The starting design is a 117-residue nanobody that sits against a mostly helical face of 7,8-dihydroneopterin aldolase from Bacteroidales. Every structure and binding effect here is a computed best guess, not a measurement.

Target: MKSFIHIDDIRLHACHGVLPQEQLTGNDYIINVRVGYDISRAMYTDDVADTLNYAEVYNIIKEEMNVPSKLIEHVAGRITDHLMASYADITSITLRITKLNPPMGADCNGAGVEITVTRGDA

Starting nanobody: QLQLVESGGGLVQAGGSMRLSCAASGFSNFAYMGWHRQAPGKQRELVAKIGFVRIEYDDSVKGRFTISRDNTKNTVYLQMNSLKVEDTAVYYCAAEIARGTRRSEYWGQGTQVTVSS

The predicted pose of the binder on its target:
């Protein structure tokens, strides 16, 4: 069995970017995370200790998003490093970070990055 | 319980090369492992660190130093090329462990690197 824990459409305000306005006033972001984790034990025990706590995953994402970076690629790396280190039983992470209404002169809803990593890739 | 043991330091001429090693025991799931250095009279500063996906270098060593990790040996290496007198310092292995939002930092004893002109 493959299983995943995910948090959909996390909405955060943050000050990532290379433009002064982005650094001073910031942008709204949507983050999606999908974490490979074996939930089979929790399916039978109904014990929070046997699964990955998605509230803790959210807090890690929020903490890293609150530290400004020039590039959202850099933020994605920090979140991935933090999650993989905190939970040895994570098998994979798919992380998508989207800057809403980006200041790039394009008529688009957002622009961002998506990464997928597995614990065997390091 | 966690121990970090550095090796590989010593004396080298300017322009030369040296490789530092740091072996970790007692824990293996680190957020980052890496190297800091402290020159006489200066504060300890980051040299390089390696995480699961990210590698970070101080600007003063970019292109000259390379950090790498051997997960099978739980060991981190710092290859130092084109060494300058300014690189003379005690080099400390460091590891950062994350548990949720809590972080803990661990340090080795340090190894002296001396670059002579």
């Amino acid at each position: 069995m493959k299983s995943f824990i995910h948090i959909d459409d996390i909405r955060l305000h943050a000050c990532h970017g290379v433009l002064p306005q982005e650094q001073l006033t910031g942008n709204d972001y949507i983050i999606n995370v999908r974490v490979g984790y074996d939930i089979s034990r929790a399916m039978y025990t109904d014990d929070v200790a046997d699964t990955l706590n998605y509230a803790e995953v959210y807090n890690i994402i929020k903490e890293e998003m609150n530290v400004p970076s020039k590039l959202i690629e850099h933020v994605a790396g920090r979140i991935t490093d933090h999650l993989m280190a905190s939970y040895a039983d994570i098998t994979s992470i798919t992380l998508r970070i989207t800057k809403l209404n980006p200041p790039m002169g394009a008529d688009c809803n957002g622009a961002g990055v998506e990464i997928t990593v597995t614990r065997g890739d390091a | 319980q966690l121990q970090l043991v550095e090796s590989g330091g010593g004396l080298v001429q300017a322009g030369g090369s040296m490789r530092l090693s740091c072996a970790a025991s007692g824990f293996s799931n680190f957020a980052y492992m890496g190297w800091h250095r402290q020159a006489p009279g200066k504060q300890r500063e980051l040299v390089a660190k390696i995480g699961f996906v990210r590698i970070e270098y101080d600007d003063s060593v970019k292109g000259r130093f390379t950090i790498s990790r051997d997960n099978t040996k739980n060991t981190v290496y710092l290859q130092m090329n084109s060494l300058k007198v300014e690189d003379t310092a005690v080099y400390y292995c460091a590891a950062e462990i994350a548990r949720g939002t809590r972080r803990s930092e661990y340090w080795g004893q340090g190894t002296q690197v001396t670059v002579s002109s």

Numbering is sequential along each chain. The binder's CDR2 loop gathers around the target's Asp81, hydrogen bonding to it through the backbone of residues 52 to 54. CDR1 meets the same helix around Ala85, while CDR3 reaches from the target's His82 and Ser86 to the helix bearing Asn59 and Glu64. Below, swapped residues always belong to the binder, and the partners they touch belong to the target.

Round 1 is p.Phe52Leu/p.Arg54Thr/p.Arg103Lys. In CDR2, Phe52 lies against Asp81, Met84, Val117, Arg119 and Ala122, while Arg54 pairs with Asp81 and hydrogen bonds to His74. In CDR3, Arg103 engages Glu64 and His82. The predicted effect on target engagement is an improvement, making this the current lead. Leu52 keeps Met84, Thr54 hydrogen bonds to Asp81, and Lys103 forms salt bridges with Glu63 and Glu64. These polar pairings may outweigh the lost aromatic packing, though no swap can be credited alone.

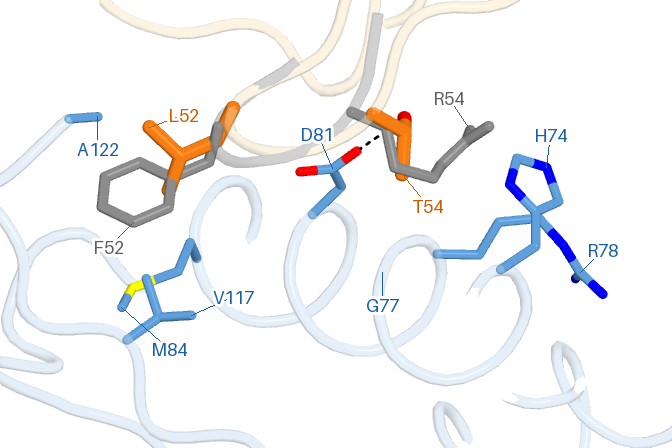
Swaps p.Arg54Thr/p.Phe52Leu near target His74, Asp81 and Met84, with old side chains gray, new ones orange and target residues blue. Each close-up shows one of several predicted models, with close polar atoms joined by dashes; the description keeps to bonds found in a majority of the models.

Round 2 tries p.Phe30Ile/p.Gly51Tyr/p.Lys103Thr. Phe30 in CDR1 grazes Ala85, Gly51 in CDR2 grazes Asp81, and Lys103 holds the glutamates. Predicted binding strength seems far lower than for the current lead. No reliable bound arrangement emerges, so crowding at 51 and lost charge at 103 are only possible explanations.

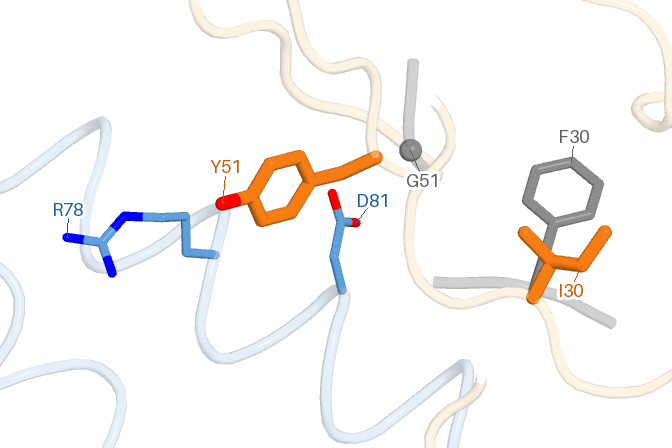
Swaps p.Gly51Tyr/p.Phe30Ile with target Arg78 and Asp81.

Round 3 brings p.Tyr32Trp/p.Thr54Ile. Tyr32 in CDR1 rests on Asp81, and Thr54 touches His74, Gly77 and Asp81. Placed in the current lead, the pair seems unfavorable to modelled binding. Trp32 finds no lasting partner. Ile54 still meets the helix but has no hydroxyl to offer Asp81, a plausible part of the cost.

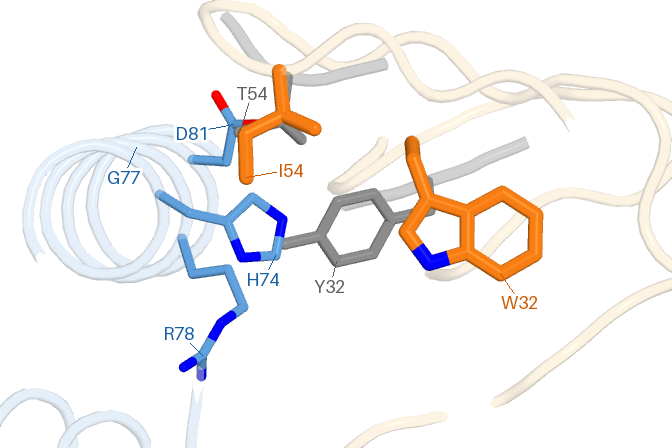
Swaps p.Thr54Ile/p.Tyr32Trp with target His74, Gly77, Arg78 and Asp81.

Round 4 is p.Ala98Tyr, at a CDR3 alanine that skims His82, Ala85 and Ser86. Taken on its own, it appears to disfavor predicted binding. The ring leans on His82, but the binder's Lys103 loses its salt bridge to Glu64, suggesting that bulk here disturbs the rest of the loop.

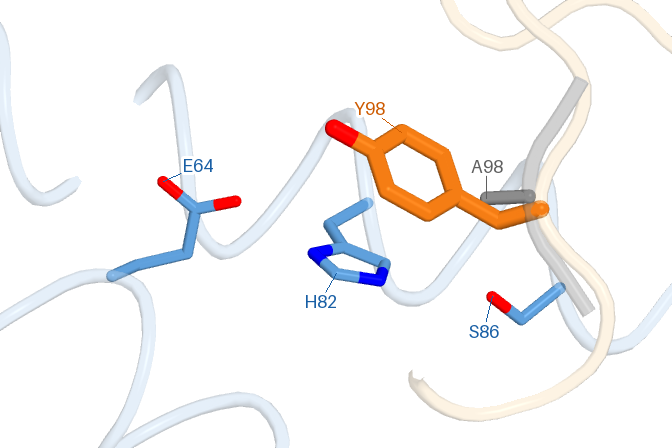
Swap p.Ala98Tyr with target Glu64, His82 and Ser86.

Round 5, p.Glu56Asp, shortens a CDR2 side chain that touches and hydrogen bonds to His74. Computed target engagement is comparable to that of the current lead, which keeps its glutamate. Aspartate preserves the hydrogen bond, probably the useful part, although the binder's Thr54 slips off His74.

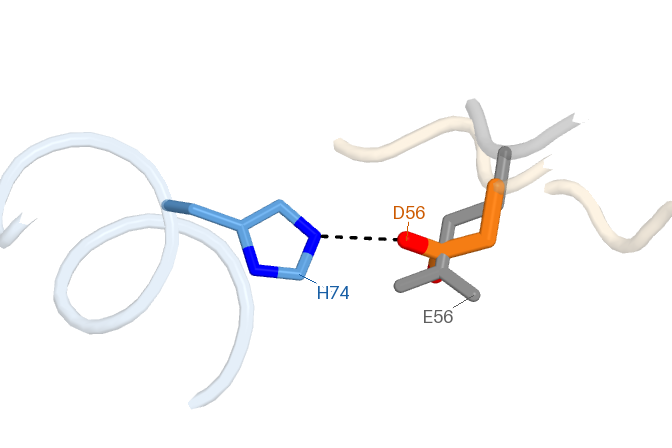
Swap p.Glu56Asp beside target His74.

Round 6 combines p.Tyr32Gly/p.Leu52Ala/p.Gly100Glu. Tyr32 touches Asp81, Leu52 covers Met84, and the backbone of Gly100 in CDR3 bonds to His82 and Ser86. Expected binding strength is far below the current lead's. The binder cannot be placed with confidence. Stripping away packing while adding an acid near an acidic patch could explain that.

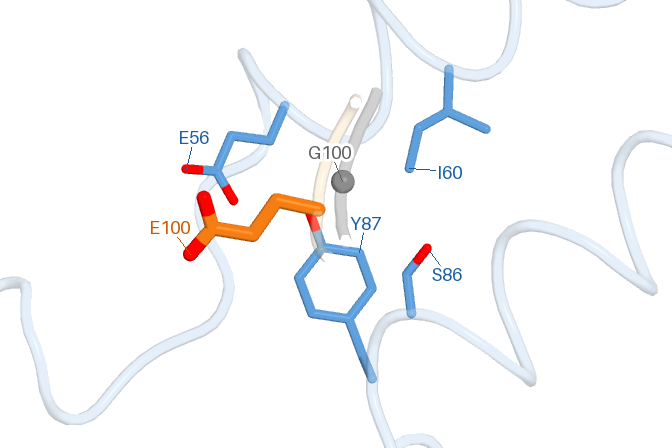
Swap p.Gly100Glu with target Glu56, Ile60, Ser86 and Tyr87.

Round 7 tests p.Tyr32His/p.Gly51Tyr/p.Ala98Tyr. Tyr32 rests on Asp81, while Gly51 and Ala98 only brush the same helix. In the current lead, these swaps seem strongly unfavorable to predicted binding. There is no dependable complex to inspect, but large rings may simply not fit where glycine and alanine sit.

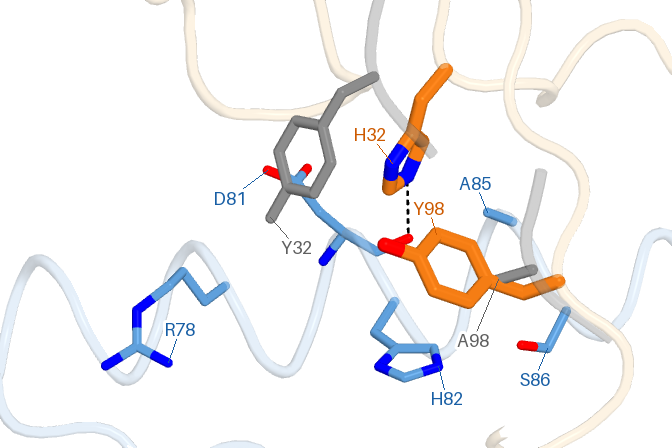
Swaps p.Ala98Tyr/p.Tyr32His with target Asp81, His82, Ala85 and Ser86.

Round 8 is p.Tyr32Pro/p.Leu52Phe/p.Thr54Val. Each old residue meets Asp81, and Leu52 also touches Met84. Taken together, the swaps appear to disfavor modelled binding. Pro32 reaches Ala85 and Phe52 regains its broad footprint, but the binder's Val53 loses Val117. Val54 mimics threonine's shape without its side-chain bond to Asp81, a loss that extra packing may not repay.

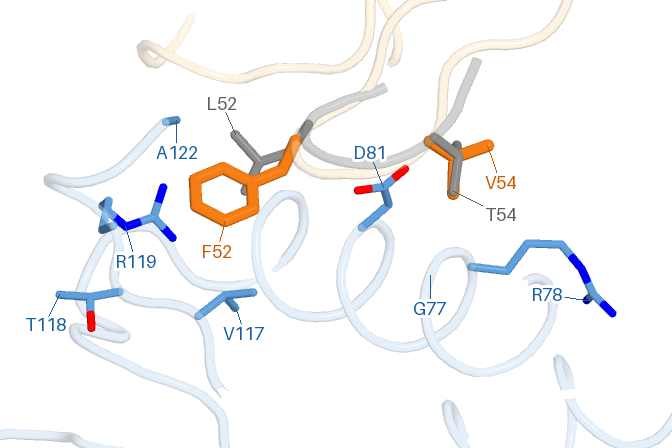
Swaps p.Leu52Phe/p.Thr54Val with target Gly77, Asp81, Val117 and Arg119.

Round 9 makes p.Leu52Ser/p.Lys103Arg, replacing the leucine on Met84 and the lysine paired with Glu63 and Glu64. Predicted target engagement is reduced relative to the current lead. Ser52 retains only the backbone bond to Asp81, and Arg103 pairs only with Glu63. Either the missing hydrophobic contact or the missing salt bridge could be responsible.

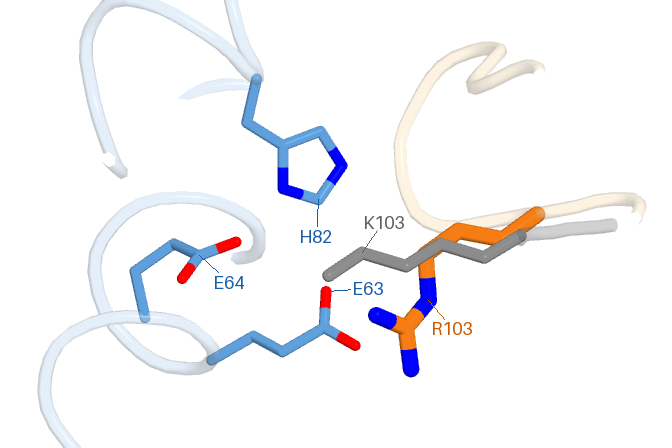
Swap p.Lys103Arg with target Glu63, Glu64 and His82.

Round 10, p.Glu96Ala/p.Ser104Tyr, changes CDR3 residues that have no consistent target partner. Computed binding strength seems higher than for the current lead, so both swaps carry forward. Neither new residue settles on the target. The binder's Ala98 gains Ala85 while its Tyr32 leaves Asp81, so the loops may shift, but the contacts do not explain the gain.

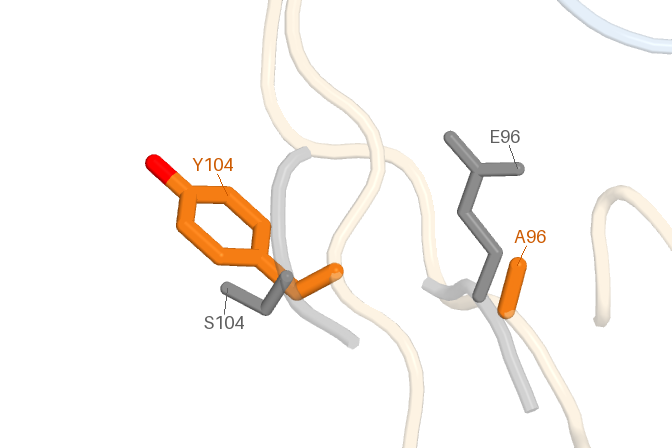
Swaps p.Glu96Ala/p.Ser104Tyr, with no target residue close enough to draw.

Round 11 is p.Ala31Leu, at a CDR1 alanine just within reach of Asp81 and Ala85. Placed in the current lead, it seems favorable to predicted binding, and it is kept. Leu31 lies across Asp81, His82 and Ala85. Elsewhere, the binder's Leu52 gains Ala122, while its Ala98 and Lys103 give up Ala85 and His82, respectively. Leucine probably fills space along the helix that alanine leaves empty.

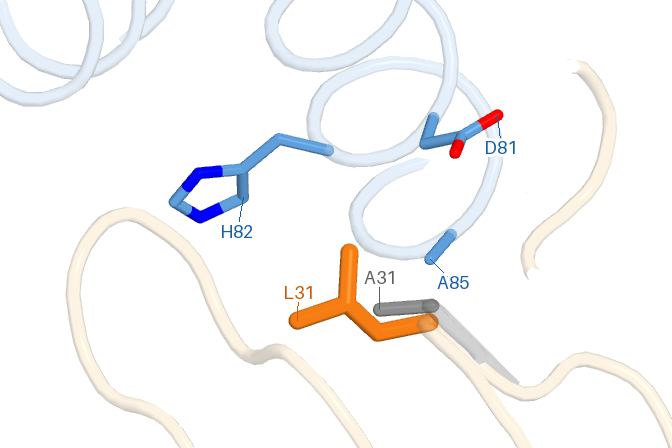
Swap p.Ala31Leu with target Asp81, His82 and Ala85.

Round 12 tries p.Leu31Arg/p.Gly51Arg, replacing that leucine on the helix and the glycine beside Asp81. Together they appear to disfavor computed binding heavily. No trustworthy placement results. Long, charged side chains may be too much for these close quarters, even with an acid nearby.

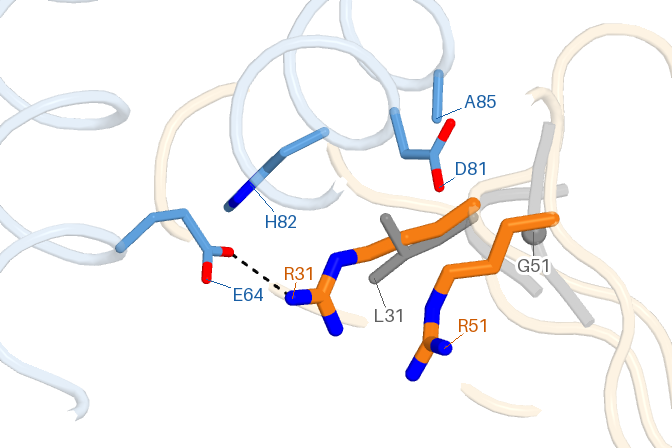
Swaps p.Leu31Arg/p.Gly51Arg with target Glu64, Asp81, His82 and Ala85.

Round 13 brings p.Met33Arg/p.Glu105Val, in CDR1 and CDR3, where neither old residue keeps contact with the target. Predicted engagement is improved, and this becomes the current lead. The new residues also lack steady partners, so contacts give no explanation. A more positive binder might suit this acid-bearing site from a distance.

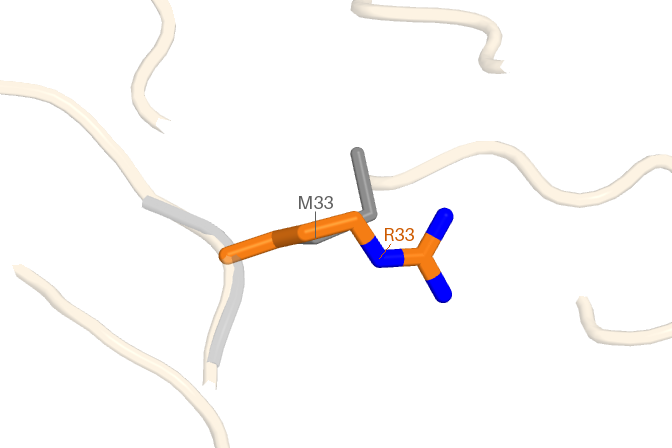
Swap p.Met33Arg, with no target residue close enough to draw.

Round 14 is p.Thr54His/p.Thr101Asn. Thr54 now nestles against His74, Gly77 and Arg78 while bonding to Asp81, and Thr101 in CDR3 rests on Asn59 and Ile60. Modelled binding strength seems far lower than for the current lead. His54 bonds its side chain to His74 instead of Asp81, Asn101 makes only glancing contacts, and the binder's Lys103 loses Glu63. Loosening both loops at once may explain the size of the drop.

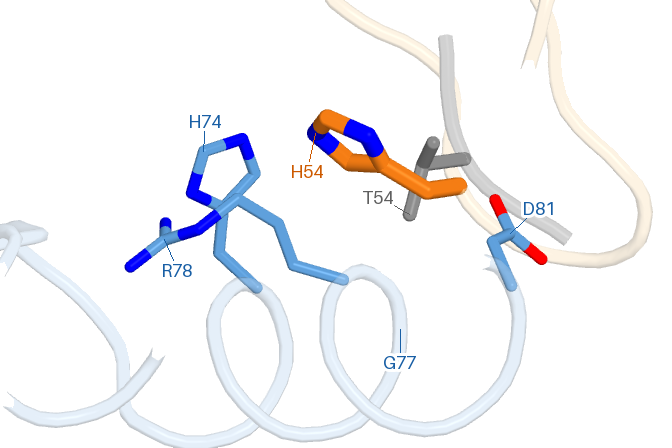
Swap p.Thr54His with target His74, Gly77, Arg78 and Asp81.

Round 15 tests p.Leu52Ile/p.Ala98Thr. Leu52 touches Met84 and Ala122, and Ala98 skims the helix around His82. In the current lead, the pair seems unfavorable to expected binding. Ile52 trades Ala122 for Ala85 and Thr98 meets His82, but the binder's Thr54 loses Arg78 and its Lys103 loses Glu63. Branching close to the backbone may nudge the loops out of position.

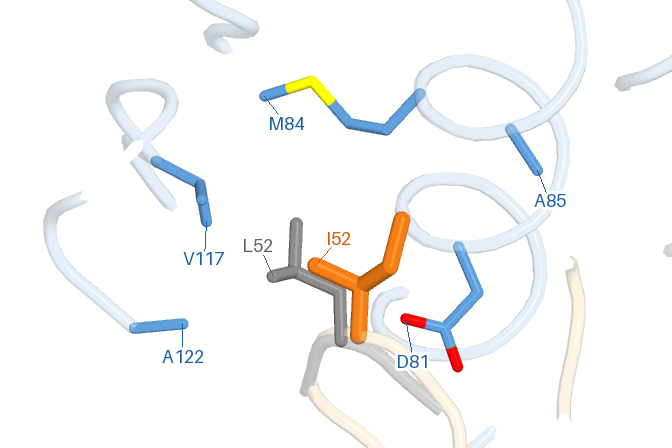
Swap p.Leu52Ile with target Asp81, Met84, Ala85 and Ala122.

Round 16 combines p.Leu31Gln/p.Gly100Ala/p.Thr101Ile. Leu31 spans Asp81, His82 and Ala85, Gly100 bonds to His82 and Ser86, and Thr101 touches Asn59 and Ile60. As a set, the swaps appear to disfavor predicted binding. Ala100 and Ile101 preserve those contacts, with Ala100 adding the target's Glu56, but Gln31 keeps only His82. Thinner packing at 31 is a suspect, though it is not tested separately.

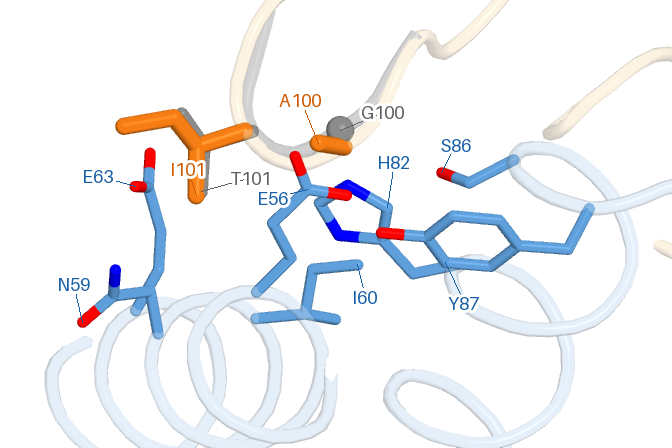
Swaps p.Gly100Ala/p.Thr101Ile with target Glu56, Asn59, Ile60, His82 and Ser86.

Round 17 revisits p.Glu56Asp, now that the binder's Glu56 only brushes His74. Computed engagement is comparable to that of the current lead, which stays unchanged. Asp56 gains a hydrogen bond to His74 as the binder's Thr54 loses its contact there, perhaps an even trade.

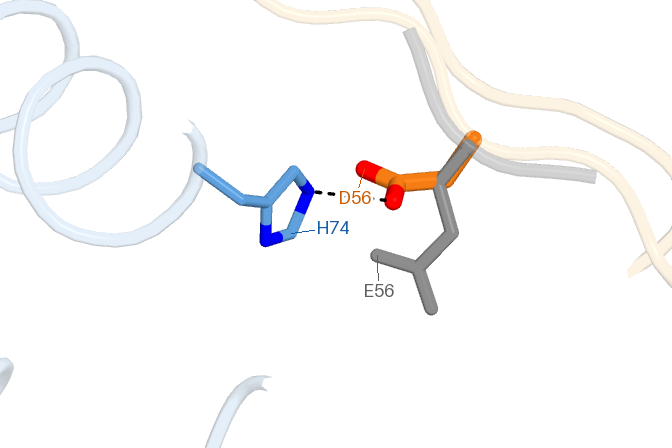
Swap p.Glu56Asp next to target His74.

Round 18 is p.Thr54Asn, changing only the threonine that sits among His74, Gly77, Arg78 and Asp81. Predicted binding strength seems lower than for the current lead. Asn54 bonds to the backbone of His74 but packs only against Gly77 and lacks the side-chain bond to Asp81. The binder's Lys103 also loses Glu63. Polarity alone is apparently not enough, and threonine's geometry seems to matter too.

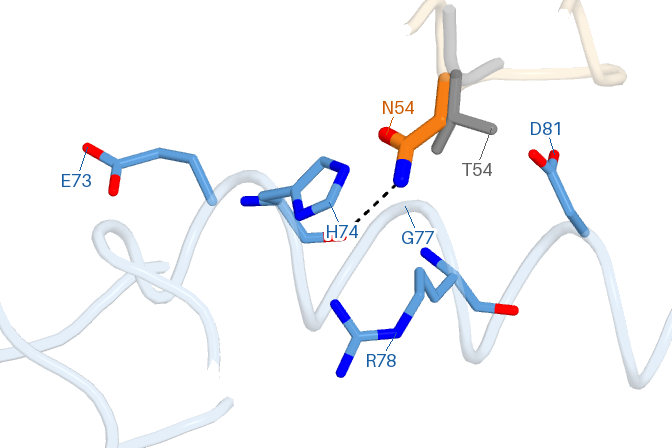
Swap p.Thr54Asn with target His74, Gly77, Arg78 and Asp81.

Round 19 makes p.Val53Thr/p.Ile55Leu in CDR2. Val53 tucks against Gly77, Thr80 and Val117, while Ile55 grazes His74. Placed in the current lead, the pair seems unfavorable to modelled binding. Leu55 behaves much like isoleucine. Thr53 gains a hydrogen bond to Asp81 but gives up valine's packing, and the binder's Thr54 fits less closely against Asp81. This spot probably prefers a nonpolar group.

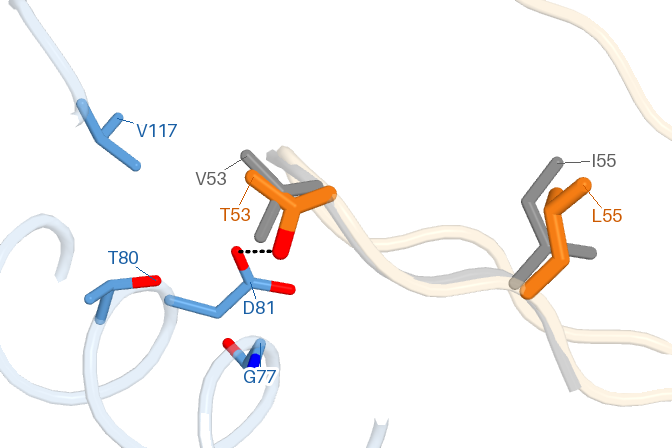
Swaps p.Val53Thr/p.Ile55Leu with target Gly77, Thr80, Asp81 and Val117.

The best design overall is the lead from round 13, carrying p.Ala31Leu/p.Met33Arg/p.Phe52Leu/p.Arg54Thr/p.Glu96Ala/p.Arg103Lys/p.Ser104Tyr/p.Glu105Val. It is predicted to bind far better than the start, with a confidently modelled interface.

Final nanobody: QLQLVESGGGLVQAGGSMRLSCAASGFSNFLYRGWHRQAPGKQRELVAKIGLVTIEYDDSVKGRFTISRDNTKNTVYLQMNSLKVEDTAVYYCAAAIARGTRKYVYWGQGTQVTVSS

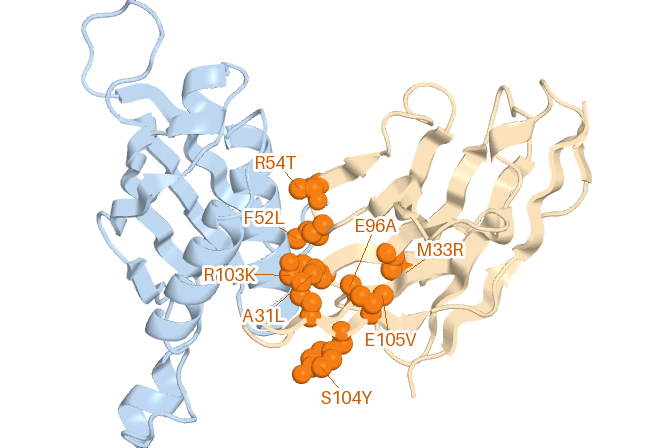
The whole final complex, with the target pale blue, the binder pale orange and side chains that differ from the start as orange spheres.

The predictions favor a binder built around the target's Asp81, held by the backbone of binder residues 52 to 54. They prefer leucine at 52 against Met84, nonpolar valine at 53 against Thr80 and Val117, and threonine at 54, which combines a compact fit with a hydroxyl for Asp81. In CDR1, Asn29 bonds to the target's backbone, and leucine at 31 gives the clearest single gain. In CDR3, the favored set is Gly100 at His82 and Ser86, Thr101 on Asn59 and Ile60, and Lys103 reaching Glu63 and Glu64. The paired swaps outside the contact surface also help in the predictions, possibly because each pair removes an acid.

The predictions argue against bulk at binder position 98 and probably at 51, where larger residues always accompany a loss of reliable placement but are never tried alone. They also discourage replacing Thr54 and, on the evidence of combined swaps, putting polar side chains at 31, 52 or 53.